# Molecular recognition of a spondin domain by a helical minibinder

The target is a spondin domain-containing protein. Its binding site consists mostly of loops rich in proline and glycine, and the binder is a helical miniprotein of 80 residues.

Target sequence: MKLRLMLVASSAILLAGCPFDGDDSPSTSTTPDSPSTPTSASYSVTVKNLTAAQPVSPVAVLAHNDSFALFTTGEAASVPLEVMAEGGDNTDLLAYSSDDNVTLTMGGTGPIPPGGQETFTFTMDPSSAGYLSVAGMLVNTNDAFAGFSAMDISALEAGDKQRVNALIWDAGTEANDELAANIPGPAGGGEGFNATRGSDDQVTVHPGVISSDDGLTTSALLTQHRFLNPGISVTIERTE

Starting binder sequence: GVEEARRRAKRLMRELVEAAEQPGVDSRRVLGLWWKIYKISKGLPKSEKKRIMALLRALFFARDKREFNRAARRVLRYAR

Predicted structure:
Amino acid sequence: MKLRLMLVASSAILLAGCPFDGDDSPSTSTTPDSPSTPTSASYSVTVKNLTAAQPVSPVAVLAHNDSFALFTTGEAASVPLEVMAEGGDNTDLLAYSSDDNVTLTMGGTGPIPPGGQETFTFTMDPSSAGYLSVAGMLVNTNDAFAGFSAMDISALEAGDKQRVNALIWDAGTEANDELAANIPGPAGGGEGFNATRGSDDQVTVHPGVISSDDGLTTSALLTQHRFLNPGISVTIERTE
Amino acid sequence: GVEEARRRAKRLMRELVEAAEQPGVDSRRVLGLWWKIYKISKGLPKSEKKRIMALLRALFFARDKREFNRAARRVLRYAR
């Protein structure tokens, strides 16, 4: 009755307690049935910009293990995160592909306009990377970015989907003065990265921008540049 | 060099205006062109970068066709 044992080879069933302590043990264990073929999974990650007038800078997508975090709320942003959050430049984030804890990185082909989206596809061994991180700058801000750090995707099986409505974060690396000189996007065209940090130096939920229509006459922003959470929607699908 | 960067920026600025004038504007293409101009402009003198970015800002802030056409003419005059 049972089976399906050979199918079972997975042996187990009988597996451990009663019987056998032999080699079948276990088969328990079960011999891994793919000693000659590595496990491989395919993923499709779609990033949608939910804002009215905040283009999202070229996104960085990182697949990694549990020893890496793109950011931690309440803690200081890394320099690669600061560079992206202040100027929309994901180059240093993508250089994390050389980190032993990061399996792969992918960069967006360009900025994502309001209401737009970009899809990333990749294949990896899910046992080497069970976590995903995504980040992109809201470019009509001083240092606001949308994304998430270290989302566990390890439970996805082929055909499964997981959706994240990601918050907009303040990188804590630049004061939110809304001056055109300090806003890189189309509302400003100013300098992006500033190596000198002039804020609380903590990643926190972004309070929103203040426009000139709100009474901050020095602001380069209009009412349409305001946002609420979430800033982006990320759909993760394991396709194989 | 600076002169090559300036020539390339001007070409992209003309392309951006053309893309933004199309019916059913492709906002991804327009934004992508803007992003390329922004990156190239970092290699230009700071006052010139400010001028380019201010000209493009006027396109993005245009609220109607008349404001857009005025901003576009100013961009194209600079980008000749």
């Amino acid at each position: 009755m049972k089976l399906r044992l050979m199918l079972v080879a997975s042996s187990a069933i009988l597996l451990a307690g009663c019987p056998f302590d032999g080699d079948d043990s276990p088969s328990t264990s079960t011999t891994p049935d793919s000693p000659s073929t590595p496990t491989s999974a395919s993923y499709s990650v779609t990033v949608k910009n939910l804002t009215a007038a905040q283009p999202v800078s070229p996104v960085a997508v990182l697949a990694h293990n549990d020893s890496f975090a793109l950011f931690t709320t309440g803690e200081a942003a890394s320099v690669p995160l600061e560079v992206m959050a202040e100027g929309g430049d994901n180059t240093d984030l993508l250089a994390y592909s050389s980190d032993d804890n990061v399996t792969l990185t992918m960069g967006g082909t360009g900025p994502i306009p309001p209401g737009g989206q970009e899809t990333f596809t990749f294949t990896m061994d899910p046992s080497s990377a069970g976590y995903l991180s995504v980040a992109g700058m809201l470019v009509n801000t001083n240092d606001a970015f949308a994304g998430f750090s270290a989302m566990d995707i390890s439970a996805l099986e082929a055909g499964d989907k997981q959706r994240v409505n990601a918050l907009i974060w303040d990188a804590g690396t630049e004061a939110n003065d809304e001056l055109a000189a300090n806003i890189p996007g189309p509302a400003g065209g100013g300098e992006g990265f500033n190596a000198t940090r002039g804020s609380d130096d903590q990643v926190t939920v972004h309070p929103g921008v203040i426009s000139s229509d709100d009474g901050l006459t020095t602001s380069a922003l209009l009412t349409q540049h305001r946002f609420l959470n979430p800033g982006i929607s990320v759909t993760i699908e394991r396709t194989e | 060099g600076v002169e090559e960067a300036r020539r390339r920026a001007k070409r992209l600025m003309r392309e951006l205006v053309e893309a933004a004038e199309q019916p059913g504007v492709d906002s991804r293409r327009v934004l992508g062109l803007w992003w390329k101009i922004y990156k190239i402009s970092k290699g230009l003198p700071k006052s010139e970068k400010k001028r380019i970015m201010a000209l493009l800002r006027a396109l993005f802030f245009a609220r109607d066709k008349r404001e857009f056409n005025r901003a576009a003419r100013r961009v194209l005059r600079y980008a000749r």

All structures and outcomes described here are computed predictions that no measurement has verified.

At the start, the binder's second helix lies against target Pro55, Pro58, Pro111 and Pro113. The second and third helices both meet the target loop running from Pro184 to Glu191. Every replacement is made in the binder, and each trial builds on, and is compared with, the best design so far.

## Arginines and their neighbours on the contact helices

Trial 1 makes p.Arg28Ile in the second helix, where the arginine rests against target Pro113 and hydrogen-bonds to the backbone of target Gln117. With isoleucine in place, the binder is predicted to bind worse. Ile28 still meets the proline, but its side chain cannot form the hydrogen bond, which probably explains the decline.

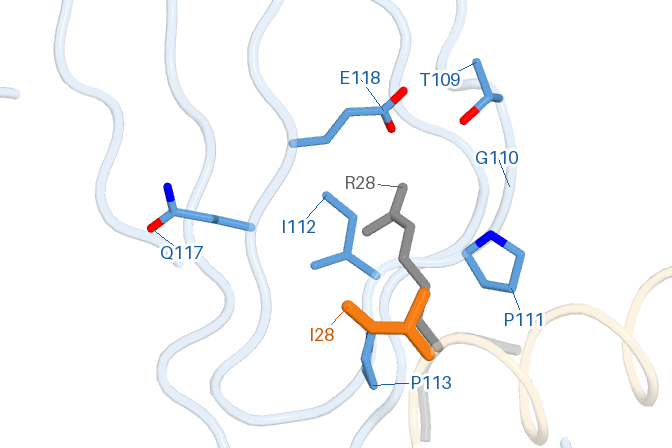
Replacement p.Arg28Ile near target Pro113 and Gln117, with the old side chain in gray, the new one in orange and target residues in blue. The close-ups each come from a single predicted structure, whose polar contacts are dashed; a bond that most other predictions lack is treated as absent in the text.

Trial 2 makes p.Arg57Ile in the third helix. This arginine hydrogen-bonds to the backbone of target Ala187 and Ala220, and also lies against the former. Modelled binding moves sharply downward, and the variant cannot be placed reliably. A guanidinium group can bridge separate loops, and losing that bridge is a likely cause.

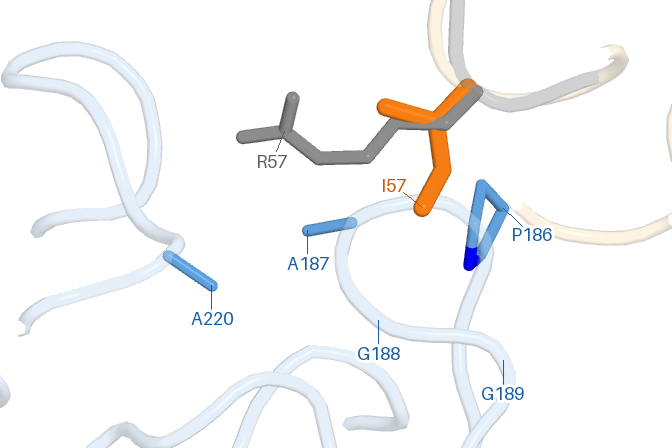
Replacement p.Arg57Ile, laid onto the earlier design's pose, near target Ala187 and Ala220.

Trial 3 combines p.Ser27Val/p.Trp34Asn in the second helix. Ser27 grazes target Pro113, while Trp34 covers target Gly185 and Pro186. Modelled with the target, the variant seems a much weaker binder. No dependable arrangement emerges. Loss of the broad indole ring is a reasonable suspect, although the two effects cannot be separated.

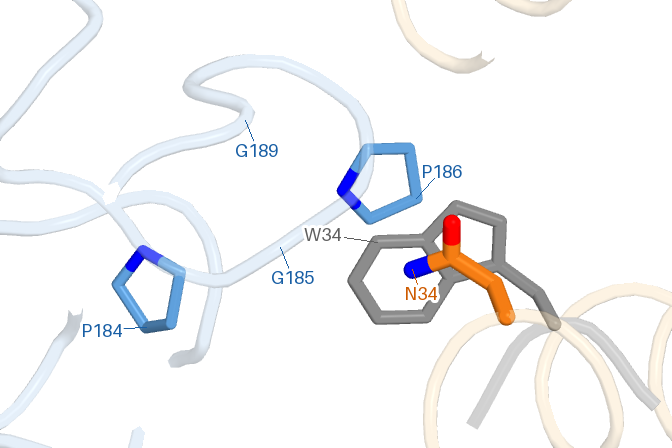
Replacement p.Trp34Asn beside target Pro184, Gly185 and Pro186.

Trial 4, p.Arg28Tyr, returns to the arginine that meets target Pro113 and Gln117. For this variant the interface is expected to bind better, and Tyr28 is carried forward. Tyrosine keeps both the proline contact and the backbone hydrogen bond, and adds target Gly116, apparently combining polar bonding with a broader packing surface. Elsewhere, binder Ser27 settles against target Pro113, Trp35 leaves target Val139, and Tyr38 loses its hydrogen bond to target Gly190.

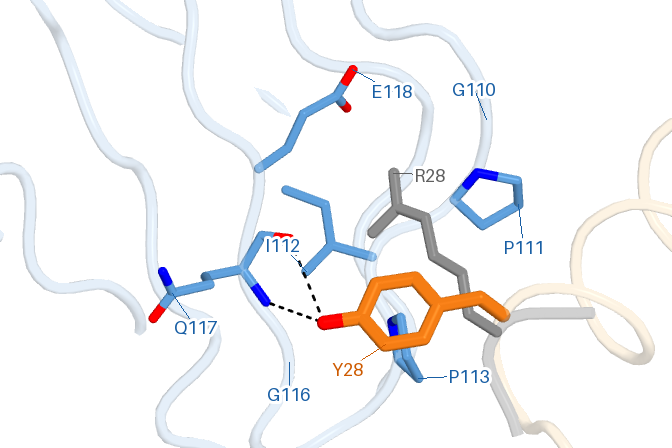
Replacement p.Arg28Tyr beside target Pro113, Gly116 and Gln117.

Trial 5 makes p.Ser27Met/p.Lys36Glu in the same helix. Ser27 now touches target Pro113, whereas Lys36 has no lasting partner on the target. Under this pair, predicted binding is better, and both replacements are kept. Met27 lies against the same proline, and Glu36 makes no stable contact. Methionine may give the ring more nonpolar cover, but the charge reversal could also contribute.

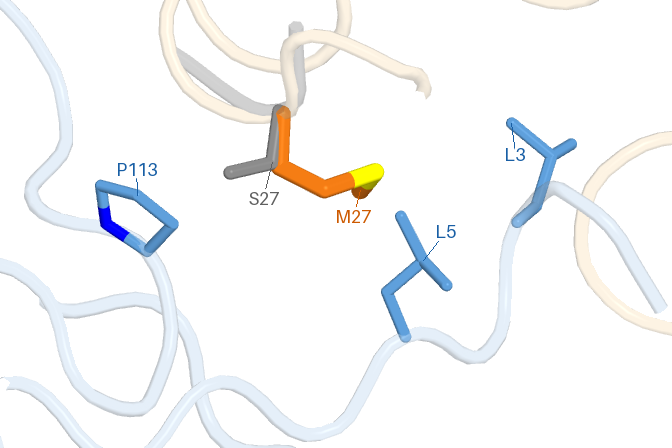
Replacement p.Ser27Met with target Leu3, Leu5 and Pro113.

Trial 6 tests p.Val30Asp/p.Arg57Val. Val30, in the second helix, has no persistent target contact, while Arg57 bridges target Ala187 and Ala220 and now also touches target Gly188. With these replacements, the binder is predicted to bind far worse, and its position becomes uncertain. The result echoes trial 2, since valine cannot supply the bridging hydrogen bonds either, though aspartate may add its own cost.

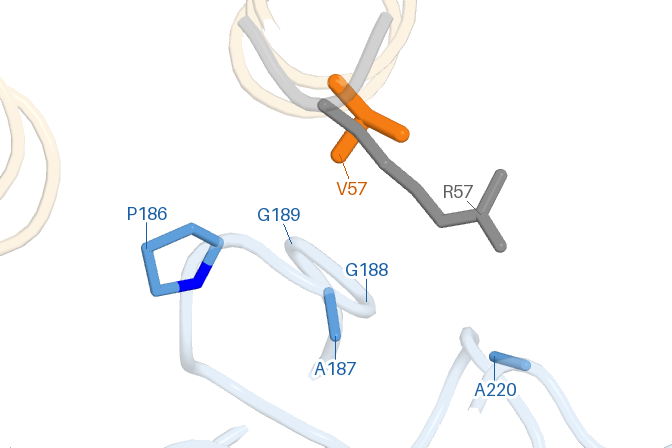
Replacement p.Arg57Val near target Ala187, Gly188 and Ala220.

## The aromatic face and the helix behind it

Trial 7 exchanges two rings through p.Tyr38Met/p.Phe60Ile. Tyr38, in the second helix, hydrogen-bonds to the backbone of target Gly87 and leans on target Pro184, while Phe60, in the third, meets target Pro186. Computed binding falls far below that of the best design so far. Both new side chains only brush these partners. Binder Trp34, Arg57 and Phe61 also lose packing, although Trp35 regains target Val139. Flat rings probably fit these prolines better than aliphatic chains do, but the blame cannot be apportioned.

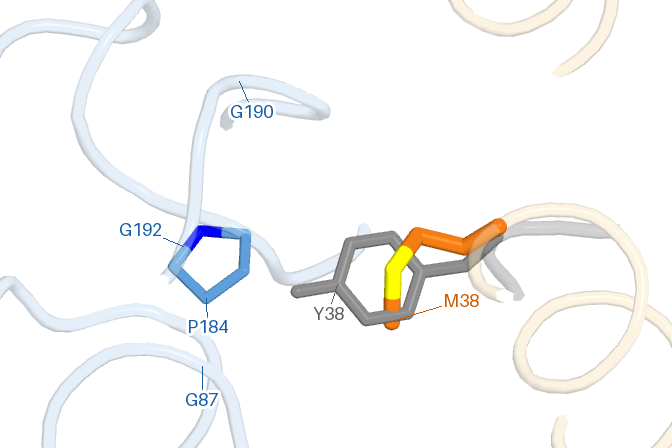
Replacement p.Tyr38Met near target Gly87 and Pro184.

Trial 8 places p.Ala20Val in the first helix, at a position without regular target contact. The modelled variant appears to be a weaker binder. Val20 likewise has no steady partner, so the contacts do not explain the result.

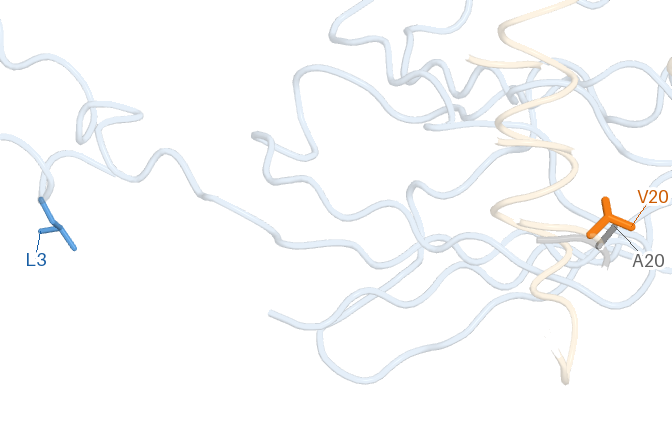
Replacement p.Ala20Val with target Leu3.

Trial 9 makes p.Trp34Ile, where the indole now spans target Pro184, Gly185 and Pro186. This interface is predicted to bind far worse. Ile34 reaches only the first of those prolines, the binder shifts, and Arg57 loses its hold on target Ala187 and Gly188. The tryptophan thus seems both to cover the loop and to keep other binder residues aligned with it.

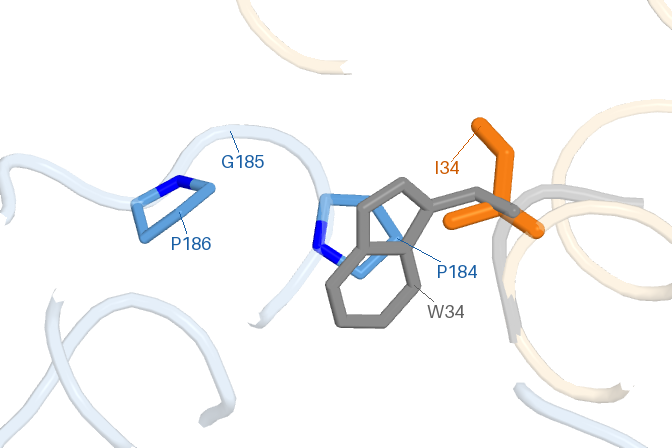
Replacement p.Trp34Ile beside target Pro184, Gly185 and Pro186.

Trial 10 tests p.Leu31Phe/p.Phe61Leu. Leu31, in the second helix, sits among target Pro55, Pro111 and Pro113, and Phe61, in the third, meets target Ala187, Leu222 and His225. Under this exchange, computed binding is better, and both replacements are carried forward.

Phe31 gives up target Pro111 but adds target Pro114 and Pro186, while Trp34 gains target Val139. Leu61 merely skims target Leu222 and His225. The wider reach of Phe31 is an attractive explanation, since aromatic faces associate well with proline rings, but neither replacement is tested alone.

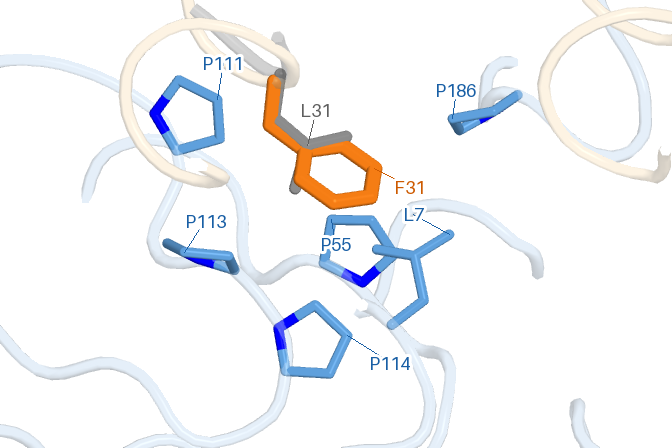
Replacement p.Leu31Phe among target Pro55, Pro111, Pro113, Pro114 and Pro186.

Trial 11 makes p.Met27Tyr, where methionine lies against target Pro113. With tyrosine in place, the binder is expected to bind about the same, so Met27 stays. The ring touches the same proline and gains no further partner, suggesting that either side chain covers it adequately.

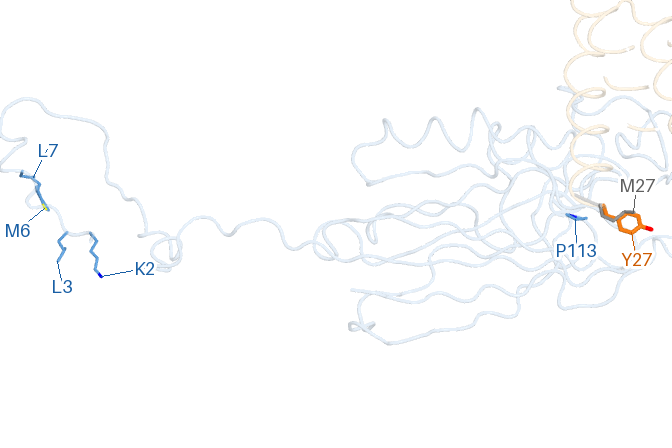
Replacement p.Met27Tyr with target Leu3, Leu7 and Pro113.

Trial 12 combines p.Phe60Leu/p.Arg63Thr. Phe60 rests on target Pro186, and Arg63, in a binder loop, has no consistent target contact. In the model, binding moves downward. Leu60 still meets the proline and Thr63 remains unengaged, but Trp34 loses target Val139. Together with trial 7, this hints at a preference for a ring at binder position 60, although both trials include another replacement.

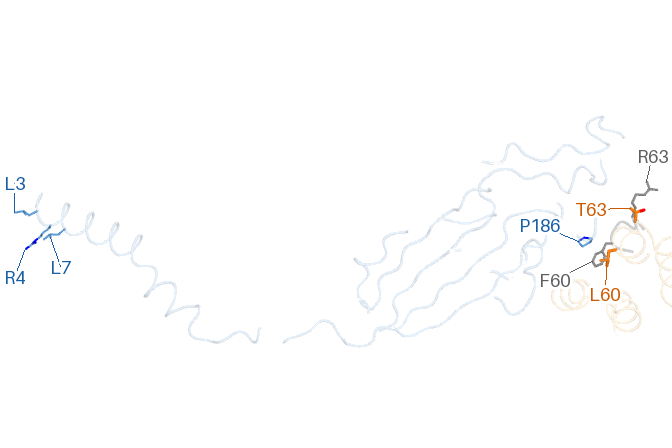
Replacements p.Phe60Leu/p.Arg63Thr with target Leu3, Arg4, Leu7 and Pro186.

Trial 13 makes p.Trp35Asp/p.Tyr38Ile in the second helix. Trp35 nestles among target Ser57, Pro58, Gly88 and Pro111, while Tyr38 links target Gly87 and Pro184. Modelled in complex, the variant seems a far weaker binder and has no well-defined placement. The pair removes two rings and a hydrogen-bonding hydroxyl, and probably puts a charge where it would be costly to bury.

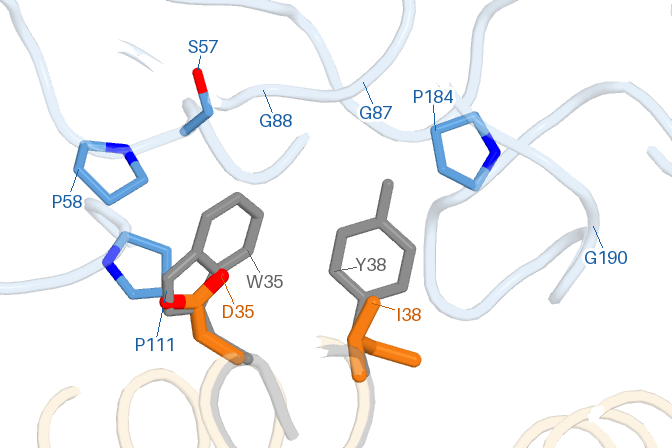
Replacements p.Trp35Asp/p.Tyr38Ile, laid onto the earlier design's pose, near target Ser57, Pro58, Gly87, Pro111 and Pro184.

## Polar contacts and the periphery

Trial 14 tests p.Phe31His/p.Arg57Lys. Phe31 touches target Pro55, Pro113, Pro114 and Pro186, and Arg57 bonds to the backbone of target Ala187 and Ala220. The resulting interface is computed to bind far worse.

His31 keeps target Pro55 and Pro113 and picks up target Leu7, but loses the other prolines, and Trp34 parts from target Val139. Lys57 touches target Ala187 without either hydrogen bond. Positive charge alone apparently cannot stand in for the geometry of arginine, though the smaller, more polar histidine may share responsibility.

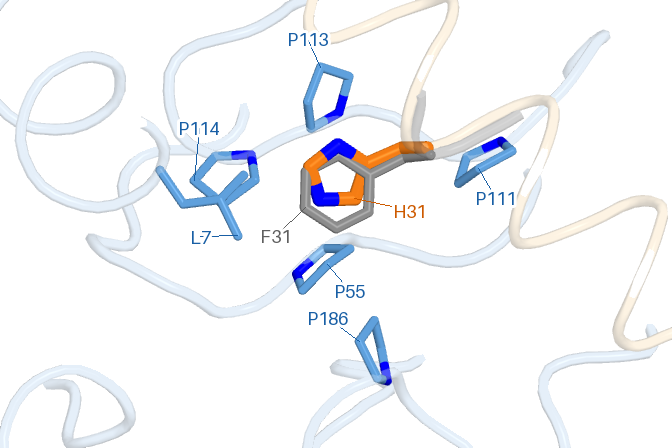
Replacement p.Phe31His with target Leu7, Pro55, Pro113, Pro114 and Pro186.

Trial 15 makes p.Tyr38Gln/p.Lys49Tyr. Tyr38 engages target Gly87 and Pro184. Lys49, in the third helix, hydrogen-bonds to the backbone of target Gly190 and forms a salt bridge with target Glu191. Under these replacements, predicted binding is worse.

Gln38 bonds instead to the backbone of target Pro184, and Tyr49 keeps the hydrogen bond but not the salt bridge. The binder shifts, and Trp34 loses target Val139. The missing ring, the missing charge or both could account for the decline.

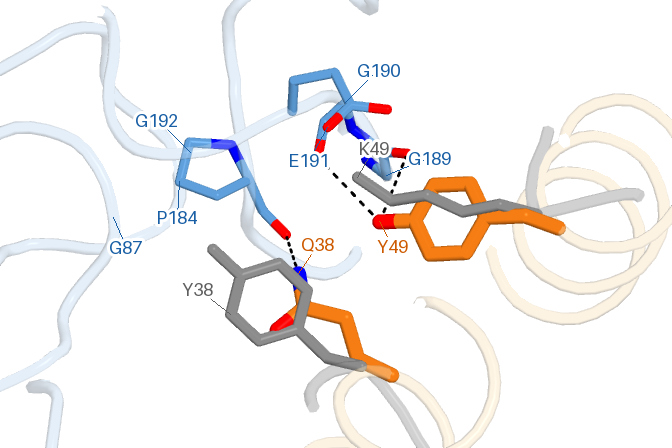
Replacements p.Tyr38Gln/p.Lys49Tyr near target Gly87, Pro184, Gly190 and Glu191.

Trial 16 places p.Gln22Met in a binder loop, where glutamine makes no sustained contact with the target. With methionine there, the binder is predicted to bind about as well, and Gln22 is retained. Met22 also stays out of the interface, which probably explains the indifference.

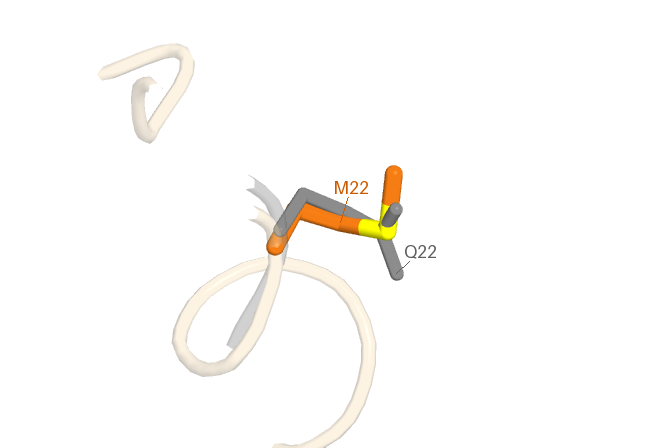
Replacement p.Gln22Met, with no target residue near enough to be drawn.

Trial 17 combines p.Gly32Tyr/p.Lys49Tyr. Gly32, in the second helix, just reaches target Pro111, while Lys49 holds target Gly190 and Glu191. Modelled binding moves neither clearly up nor down, and neither replacement is kept.

Tyr32 lightly brushes target Thr109, Gly110 and Pro111, and Phe31 gains contact with that proline. Tyr49 lies against target Gly190 and bonds to its backbone. The salt bridge therefore seems dispensable, unless the added packing offsets its loss. This points tentatively to p.Tyr38Gln as the costlier replacement in trial 15.

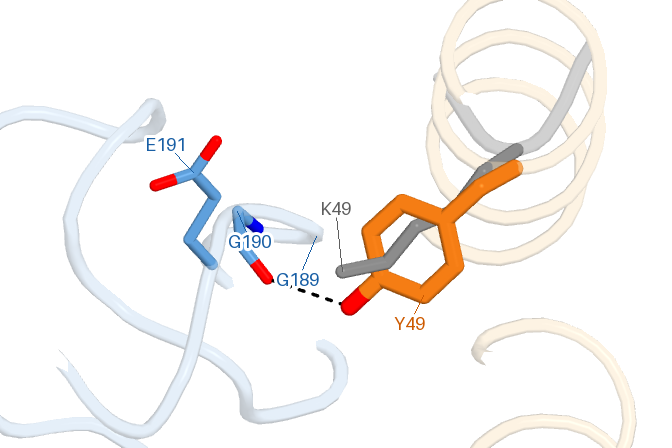
Replacement p.Lys49Tyr beside target Gly189, Gly190 and Glu191.

## The interface as a whole

The best design overall is that of trial 10, which carries p.Ser27Met/p.Arg28Tyr/p.Leu31Phe/p.Lys36Glu/p.Phe61Leu. It is predicted to bind far better than the starting design, and its interface is modelled with confidence.

Final binder sequence: GVEEARRRAKRLMRELVEAAEQPGVDMYRVFGLWWEIYKISKGLPKSEKKRIMALLRALFLARDKREFNRAARRVLRYAR

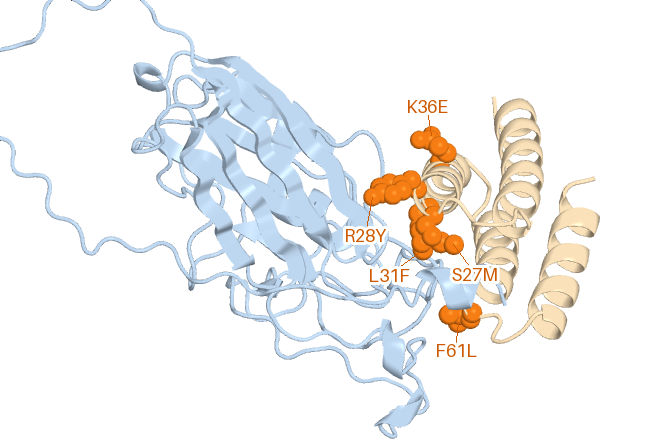
The final complex, with the target in pale blue, the binder in pale orange and side chains that differ from the start as orange spheres.

Against this site of proline rings and exposed backbone, the predictions favor an aromatic face on the binder. Phe31 reaches across several target prolines, and Trp34, whose importance a single replacement supports, covers target Pro184 to Pro186. Trp35, Tyr38 and Phe60 complete the face, although the evidence for them, as for Phe31, comes from paired replacements.

The predictions also favor side chains that hydrogen-bond to the target backbone: arginine at binder position 57 to bridge two loops, and tyrosine at 28 and 38 to bond and pack at once. Binder position 27 accepts methionine or tyrosine, while 49 and 61 appear more permissive in the combinations tried. The changes to avoid are trading the central rings for smaller aliphatic or polar side chains, giving up the hydrogen bond at position 28, enlarging Ala20 to valine, and replacing Arg57, probably even with lysine.